The target is a DUF4911 domain-containing protein from Desulfonauticus, possibly a single domain of it.

Target sequence: MFSCRIYLKIPRSEIAYLKFLIEGWDNLAYFTVIDKYKAVVQLVCSKDYLQQVLFFLKKINSELNIDIIYVKEEI

Starting binder sequence: GKSPAELLAGMSTRAHYAILVALGVRRRAYRELGDNITAETVAEFFKRHPPSRRALRRGMRRLQRLEKKVPGKAREEVRMMMELVRVMAN

Here is the predicted structure of the unmutated complex.
Amino acid sequence: MFSCRIYLKIPRSEIAYLKFLIEGWDNLAYFTVIDKYKAVVQLVCSKDYLQQVLFFLKKINSELNIDIIYVKEEI
Amino acid sequence: GKSPAELLAGMSTRAHYAILVALGVRRRAYRELGDNITAETVAEFFKRHPPSRRALRRGMRRLQRLEKKVPGKAREEVRMMMELVRVMAN
Repeated sequence: MFSCRIYLKIPRSEIAYLKFLIEGWDNLAYFTVIDKYKAVVQLVCSKDYLQQVLFFLKKINSELNIDIIYVKEEI
Repeated sequence: GKSPAELLAGMSTRAHYAILVALGVRRRAYRELGDNITAETVAEFFKRHPPSRRALRRGMRRLQRLEKKVPGKAREEVRMMMELVRVMAN
């Protein structure tokens, strides 16, 4: 298994800031907007980085109101 | 008129990460600080590693772009980061 997908629901107004952080704190994850209107976004990271990505999200969550919907490890 | 340390103290945790991203120093910051990213540790980091003029200009451009995309209190915080960049450039 080479990748994990993390599905997040965030306030629509926070998409740009989160994207800036995730893409700029690089090698963690790729950022994709799944549903612009419902503000569902997807992060794709390697299995090796999954815990680091989750820790980062937890650390910044108080300012971003991030709701982790679903984490899928792909085989 | 605030010092870099004073400006950083008024910022959120996400802003401490964001300024390191904007200035292109996140890899060195992670190597030296690990997960200990706070106003105090970032201020000390910039004392040890003053950003180059090029990094400050690039960081300002990145923050200006972000400012246009975020609303409300997030925008105000991005403006604080821009002020930090201006202060460090002087």

Nothing here was measured: every structure and every effect on binding is a model's prediction.

What happens when the binder changes from A to V at position 18?

Result: The mutant is inferior to the starting design by the score. In helix 2, alanine rests against the target's Y17 and F20. Valine keeps both and reaches L21, but the binder's own Y17 loses its hydrogen bond to target K59. The branched side chain may nudge the helix out of position.

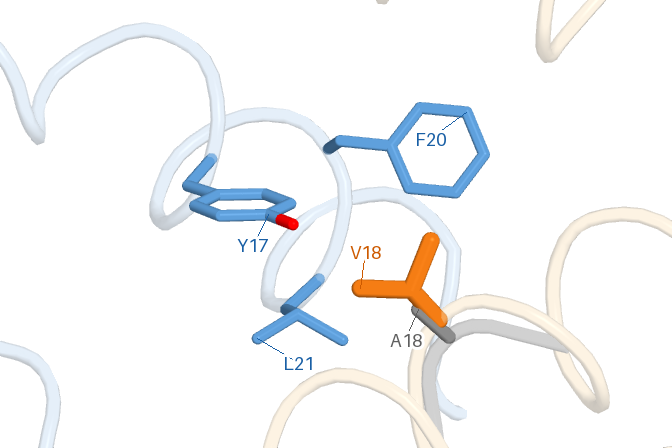
A to V at position 18 beside target Y17, F20 and L21, with the old side chain gray, the new one orange and target residues blue. The close-ups each come from a single predicted structure, whose polar contacts are dashed; a bond that most other predictions lack is treated as absent in the text.

How does E to F at position 77, in helix 6, compare?

Result: By the score, it is far inferior to the current lead, still the starting design. Glutamate forms a hydrogen bond with target Y17, whereas phenylalanine makes no lasting contact with the target. A polar partner for that tyrosine appears to matter, and a nonpolar ring cannot stand in for one.

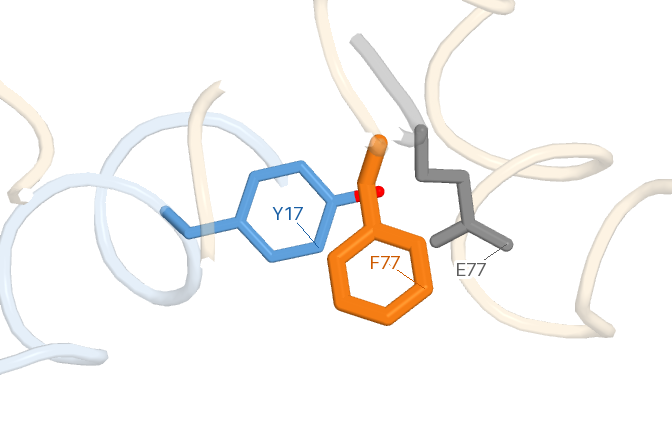
E to F at position 77, with target Y17.

What comes of K to R at position 69?

Result: The score is essentially unchanged, and the current lead stays. Lysine in helix 5 lies against target A16, which arginine only grazes. Both are long and positively charged, and the weakened contact seems to count for little.

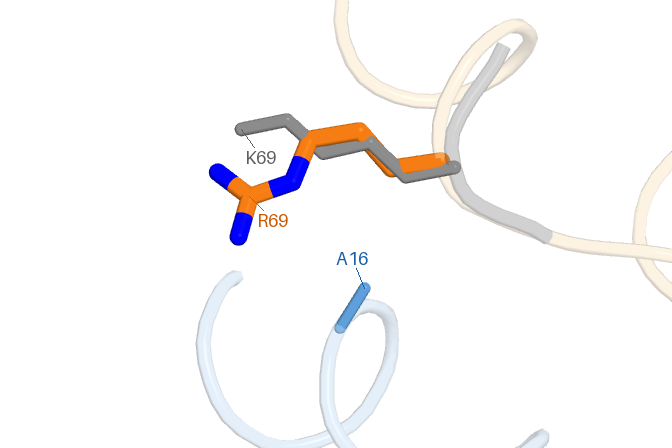
K to R at position 69, with target A16.

What is the effect of R to Y at position 27?

Result: This mutant is about level with the current lead and is not kept. The helix 3 arginine only brushes target D26 and N27, and tyrosine finds no stable partner. In this design, there is apparently little to lose here.

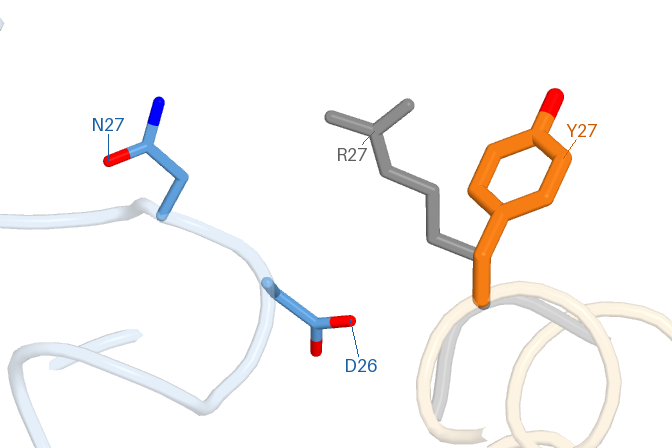
R to Y at position 27, with target D26 and N27.

How does A to L at position 18 fare?

Result: The score marks it as inferior. Leucine meets target Y17 and F20, just as alanine does. Elsewhere some contacts form, but binder Y17 loses its hydrogen bond to target K59, and binder R26 its salt bridge to target D26. As with valine, the added bulk probably shifts neighboring residues.

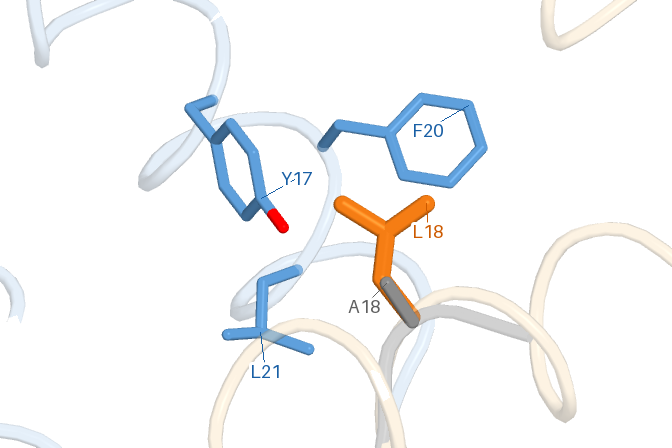
A to L at position 18, with target Y17, F20 and L21.

What does D to Y at position 35 do?

Result: It makes no real difference to the score, so aspartate stays. Either residue in this binder loop lies against target F55 and hydrogen bonds to target K59 through its own backbone. A backbone bond needs no particular side chain, which may explain the tolerance.

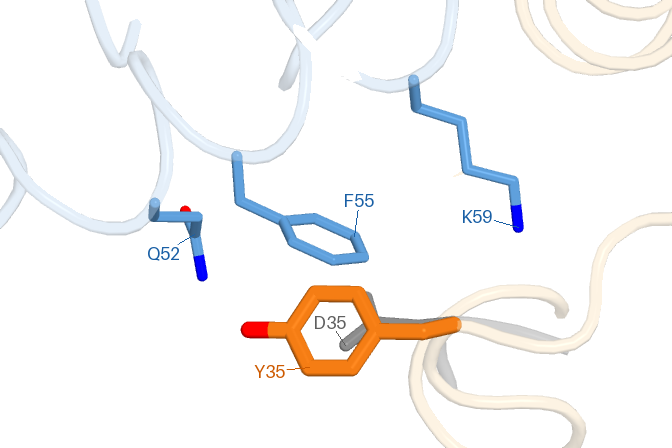
D to Y at position 35, with target Q52, F55 and K59.

What follows from A to I at position 18?

Result: Isoleucine is inferior to alanine by the score. It adds target L21 to the contacts with Y17 and F20, while binder S12, T13 and R14 lose packing against target E63, K59 and I60, respectively. Reaching further into this hydrophobic patch seems to disturb the fit at the start of helix 2.

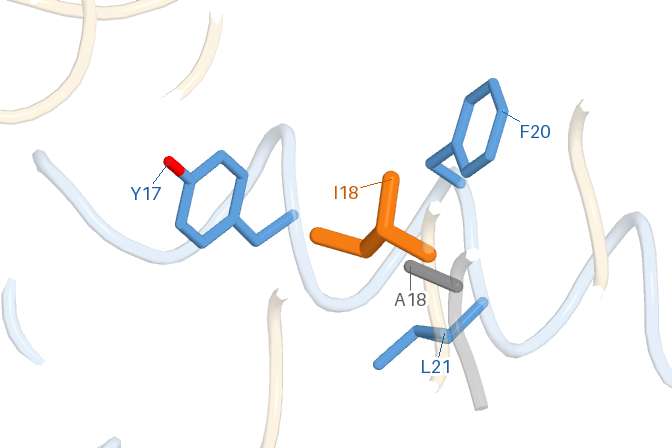
A to I at position 18, with target Y17, F20 and L21.

How does the design respond to E to D at position 77?

Result: The mutant roughly ties with the current lead, which is retained. Aspartate is shorter, yet it preserves the hydrogen bond to target Y17 and also sits against that residue. Together with the phenylalanine mutant, this suggests that the carboxylate matters more than the side chain's length.

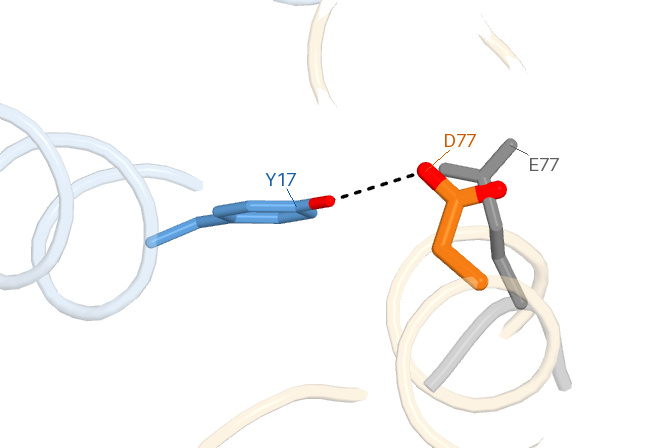
E to D at position 77, with target Y17.

What happens with A to F at position 18?

Result: This replacement is far inferior by the score. The model cannot place the binder with confidence, so there are no reliable new contacts to describe. Valine, leucine, isoleucine and phenylalanine all fall short of alanine, implying that space beside target Y17 and F20 is tight.

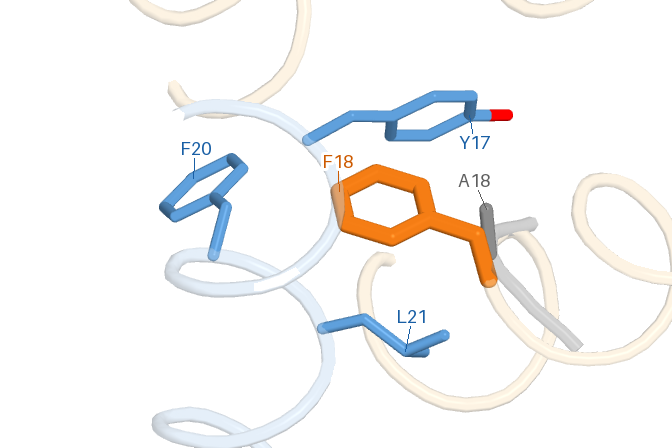
A to F at position 18, with target Y17, F20 and L21.

What is the effect of P to S at position 71?

Result: The mutant is superior by the score and becomes the current lead. Proline, in the loop between helices 5 and 6, rests on target S13, which serine hardly reaches. Binder L66 gains contact with target A16, and binder R26 a hydrogen bond to the backbone of target W25. A more flexible loop may let the helices settle, though the contacts alone do not establish a cause.

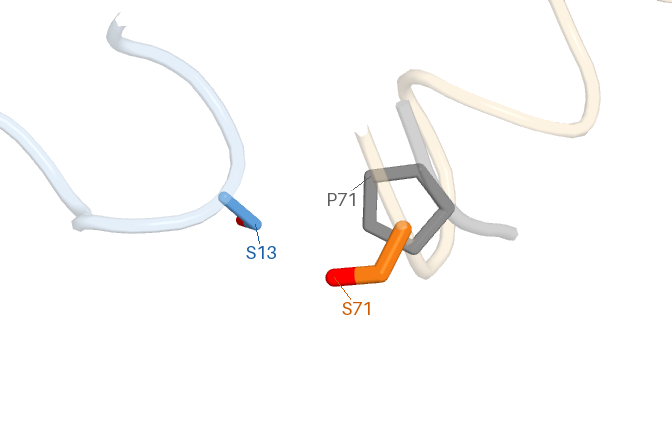
P to S at position 71, with target S13.

How does R to M at position 26 fare?

Result: Methionine proves superior by the score, so it joins S71 in the current lead. The helix 3 arginine lies against target W25 and hydrogen bonds to its backbone. Methionine keeps only the packing, while binder A22 gains contact with target F20 and binder L20 and V21 lose theirs with W25. An uncharged, flexible side chain plausibly suits the tryptophan well enough to outweigh the lost bond.

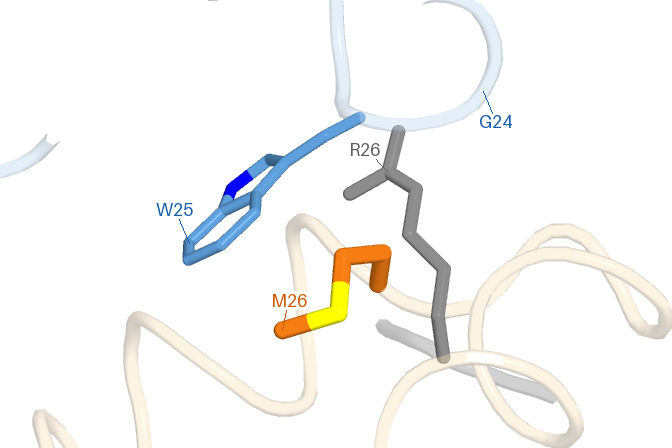
R to M at position 26, with target G24 and W25.

What comes of M to W at position 81?

Result: By the score, the mutant is far inferior to the current lead. Methionine in helix 6 scarcely contacts target Y17, and tryptophan presses against it. Meanwhile, binder R14 leaves target I60, and binder Y17 loses its hydrogen bond to target K59. The large ring may crowd a tyrosine that already has several binder residues around it.

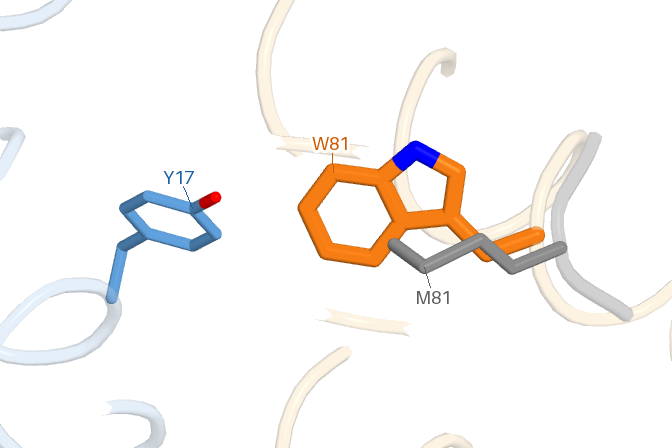
M to W at position 81, with target Y17.

What does L to A at position 66 do?

Result: Shortening this helix 5 side chain is inferior by the score. Alanine still touches target F20, but binder R62 loses contact with that ring and binder K69 with target A16. Leucine's larger hydrophobic surface probably covers F20 better and supports the packing around it.

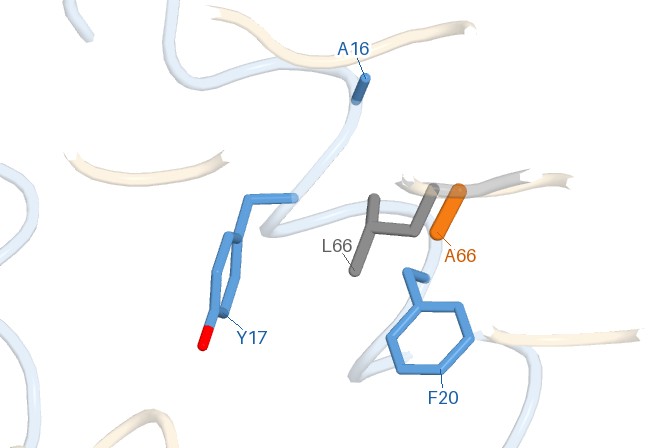
L to A at position 66, with target A16, Y17 and F20.

How does Y to W at the binder's position 17 compare?

Result: The score rates tryptophan inferior to tyrosine. The helix 2 tyrosine lies against target W25, F56 and K59 and hydrogen bonds to that lysine. Tryptophan keeps the two aromatic neighbors but loses K59 altogether, and binder T13 also stops packing there. Tyrosine's size and polar tip seem better suited to this partly aromatic, partly charged site.

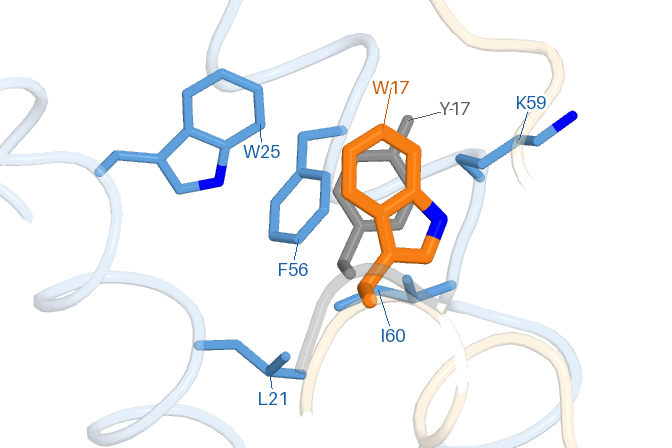
Y to W at binder position 17, with target L21, W25, F56, K59 and I60.

What follows from V to G at position 21?

Result: Superior by the score, this mutant takes over as the current lead. Valine in helix 2 meets target F20 and G24, while glycine only skims G24. Binder T13 and R14 gain backbone hydrogen bonds to target E63, and binder R27 bonds to the backbone of target W25, although binder Y17 loses its bond to target K59. Removing the side chain may let the helix sit closer, but those new bonds also occur in inferior mutants and cannot alone explain the gain.

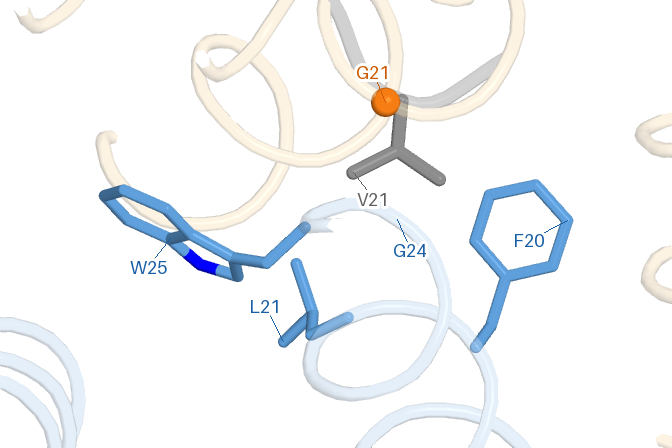
V to G at position 21, with target F20, L21, G24 and W25.

How does the design respond to A to Q at position 15?

Result: The score barely moves, and alanine is retained. Both residues make only glancing contact with target Y17 from helix 2. Binder R14 gains a salt bridge to target E63 without evident benefit, and position 15 itself appears peripheral.

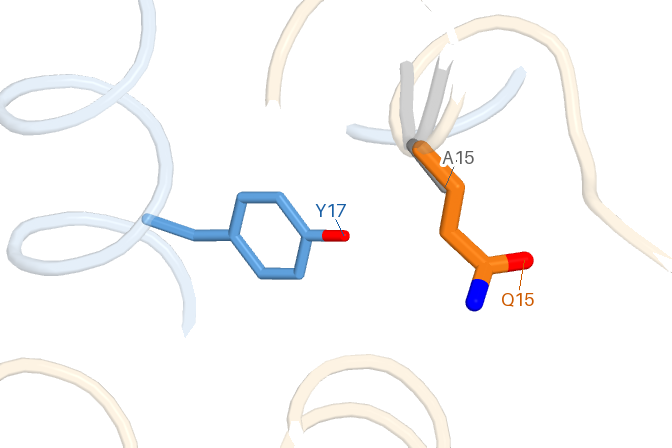
A to Q at position 15, with target Y17.

The best design overall carries P to S at position 71, R to M at position 26 and V to G at position 21. It is far superior to the starting design by the score, and its interface is predicted with confidence.

Final binder sequence: GKSPAELLAGMSTRAHYAILGALGVMRRAYRELGDNITAETVAEFFKRHPPSRRALRRGMRRLQRLEKKVSGKAREEVRMMMELVRVMAN

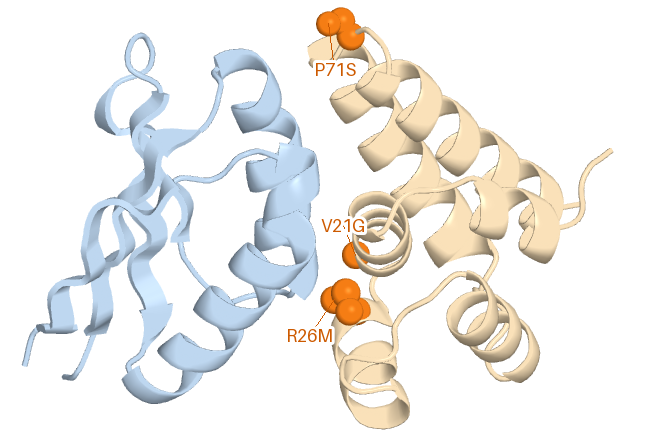
The whole final complex, with the target pale blue, the binder pale orange and side chains that differ from the start as orange spheres.

What does this target want from a binder?

The predictions favor a close fit of helix 2 against the target's aromatic residues. That means tyrosine at binder position 17 against target W25, F56 and K59, alanine at 18 beside target F20, and glycine at 21. They also favor leucine at binder position 66 over target F20, methionine at 26 against target W25, serine at loop position 71, and a carboxylate at 77 to hydrogen bond with target Y17.

In the modelled complex, binder R14 forms a salt bridge with target E14, and binder residues 12 to 14 hydrogen bond to target E63, although no mutant tests those positions. Binder positions 15, 27, 35 and 69 tolerate the replacements tried.

The predictions argue against enlarging binder position 18, placing tryptophan at 17 or 81, putting phenylalanine at 77, or trimming 66 to alanine. On this surface, an added contact from a bigger side chain often comes with a poorer predicted fit.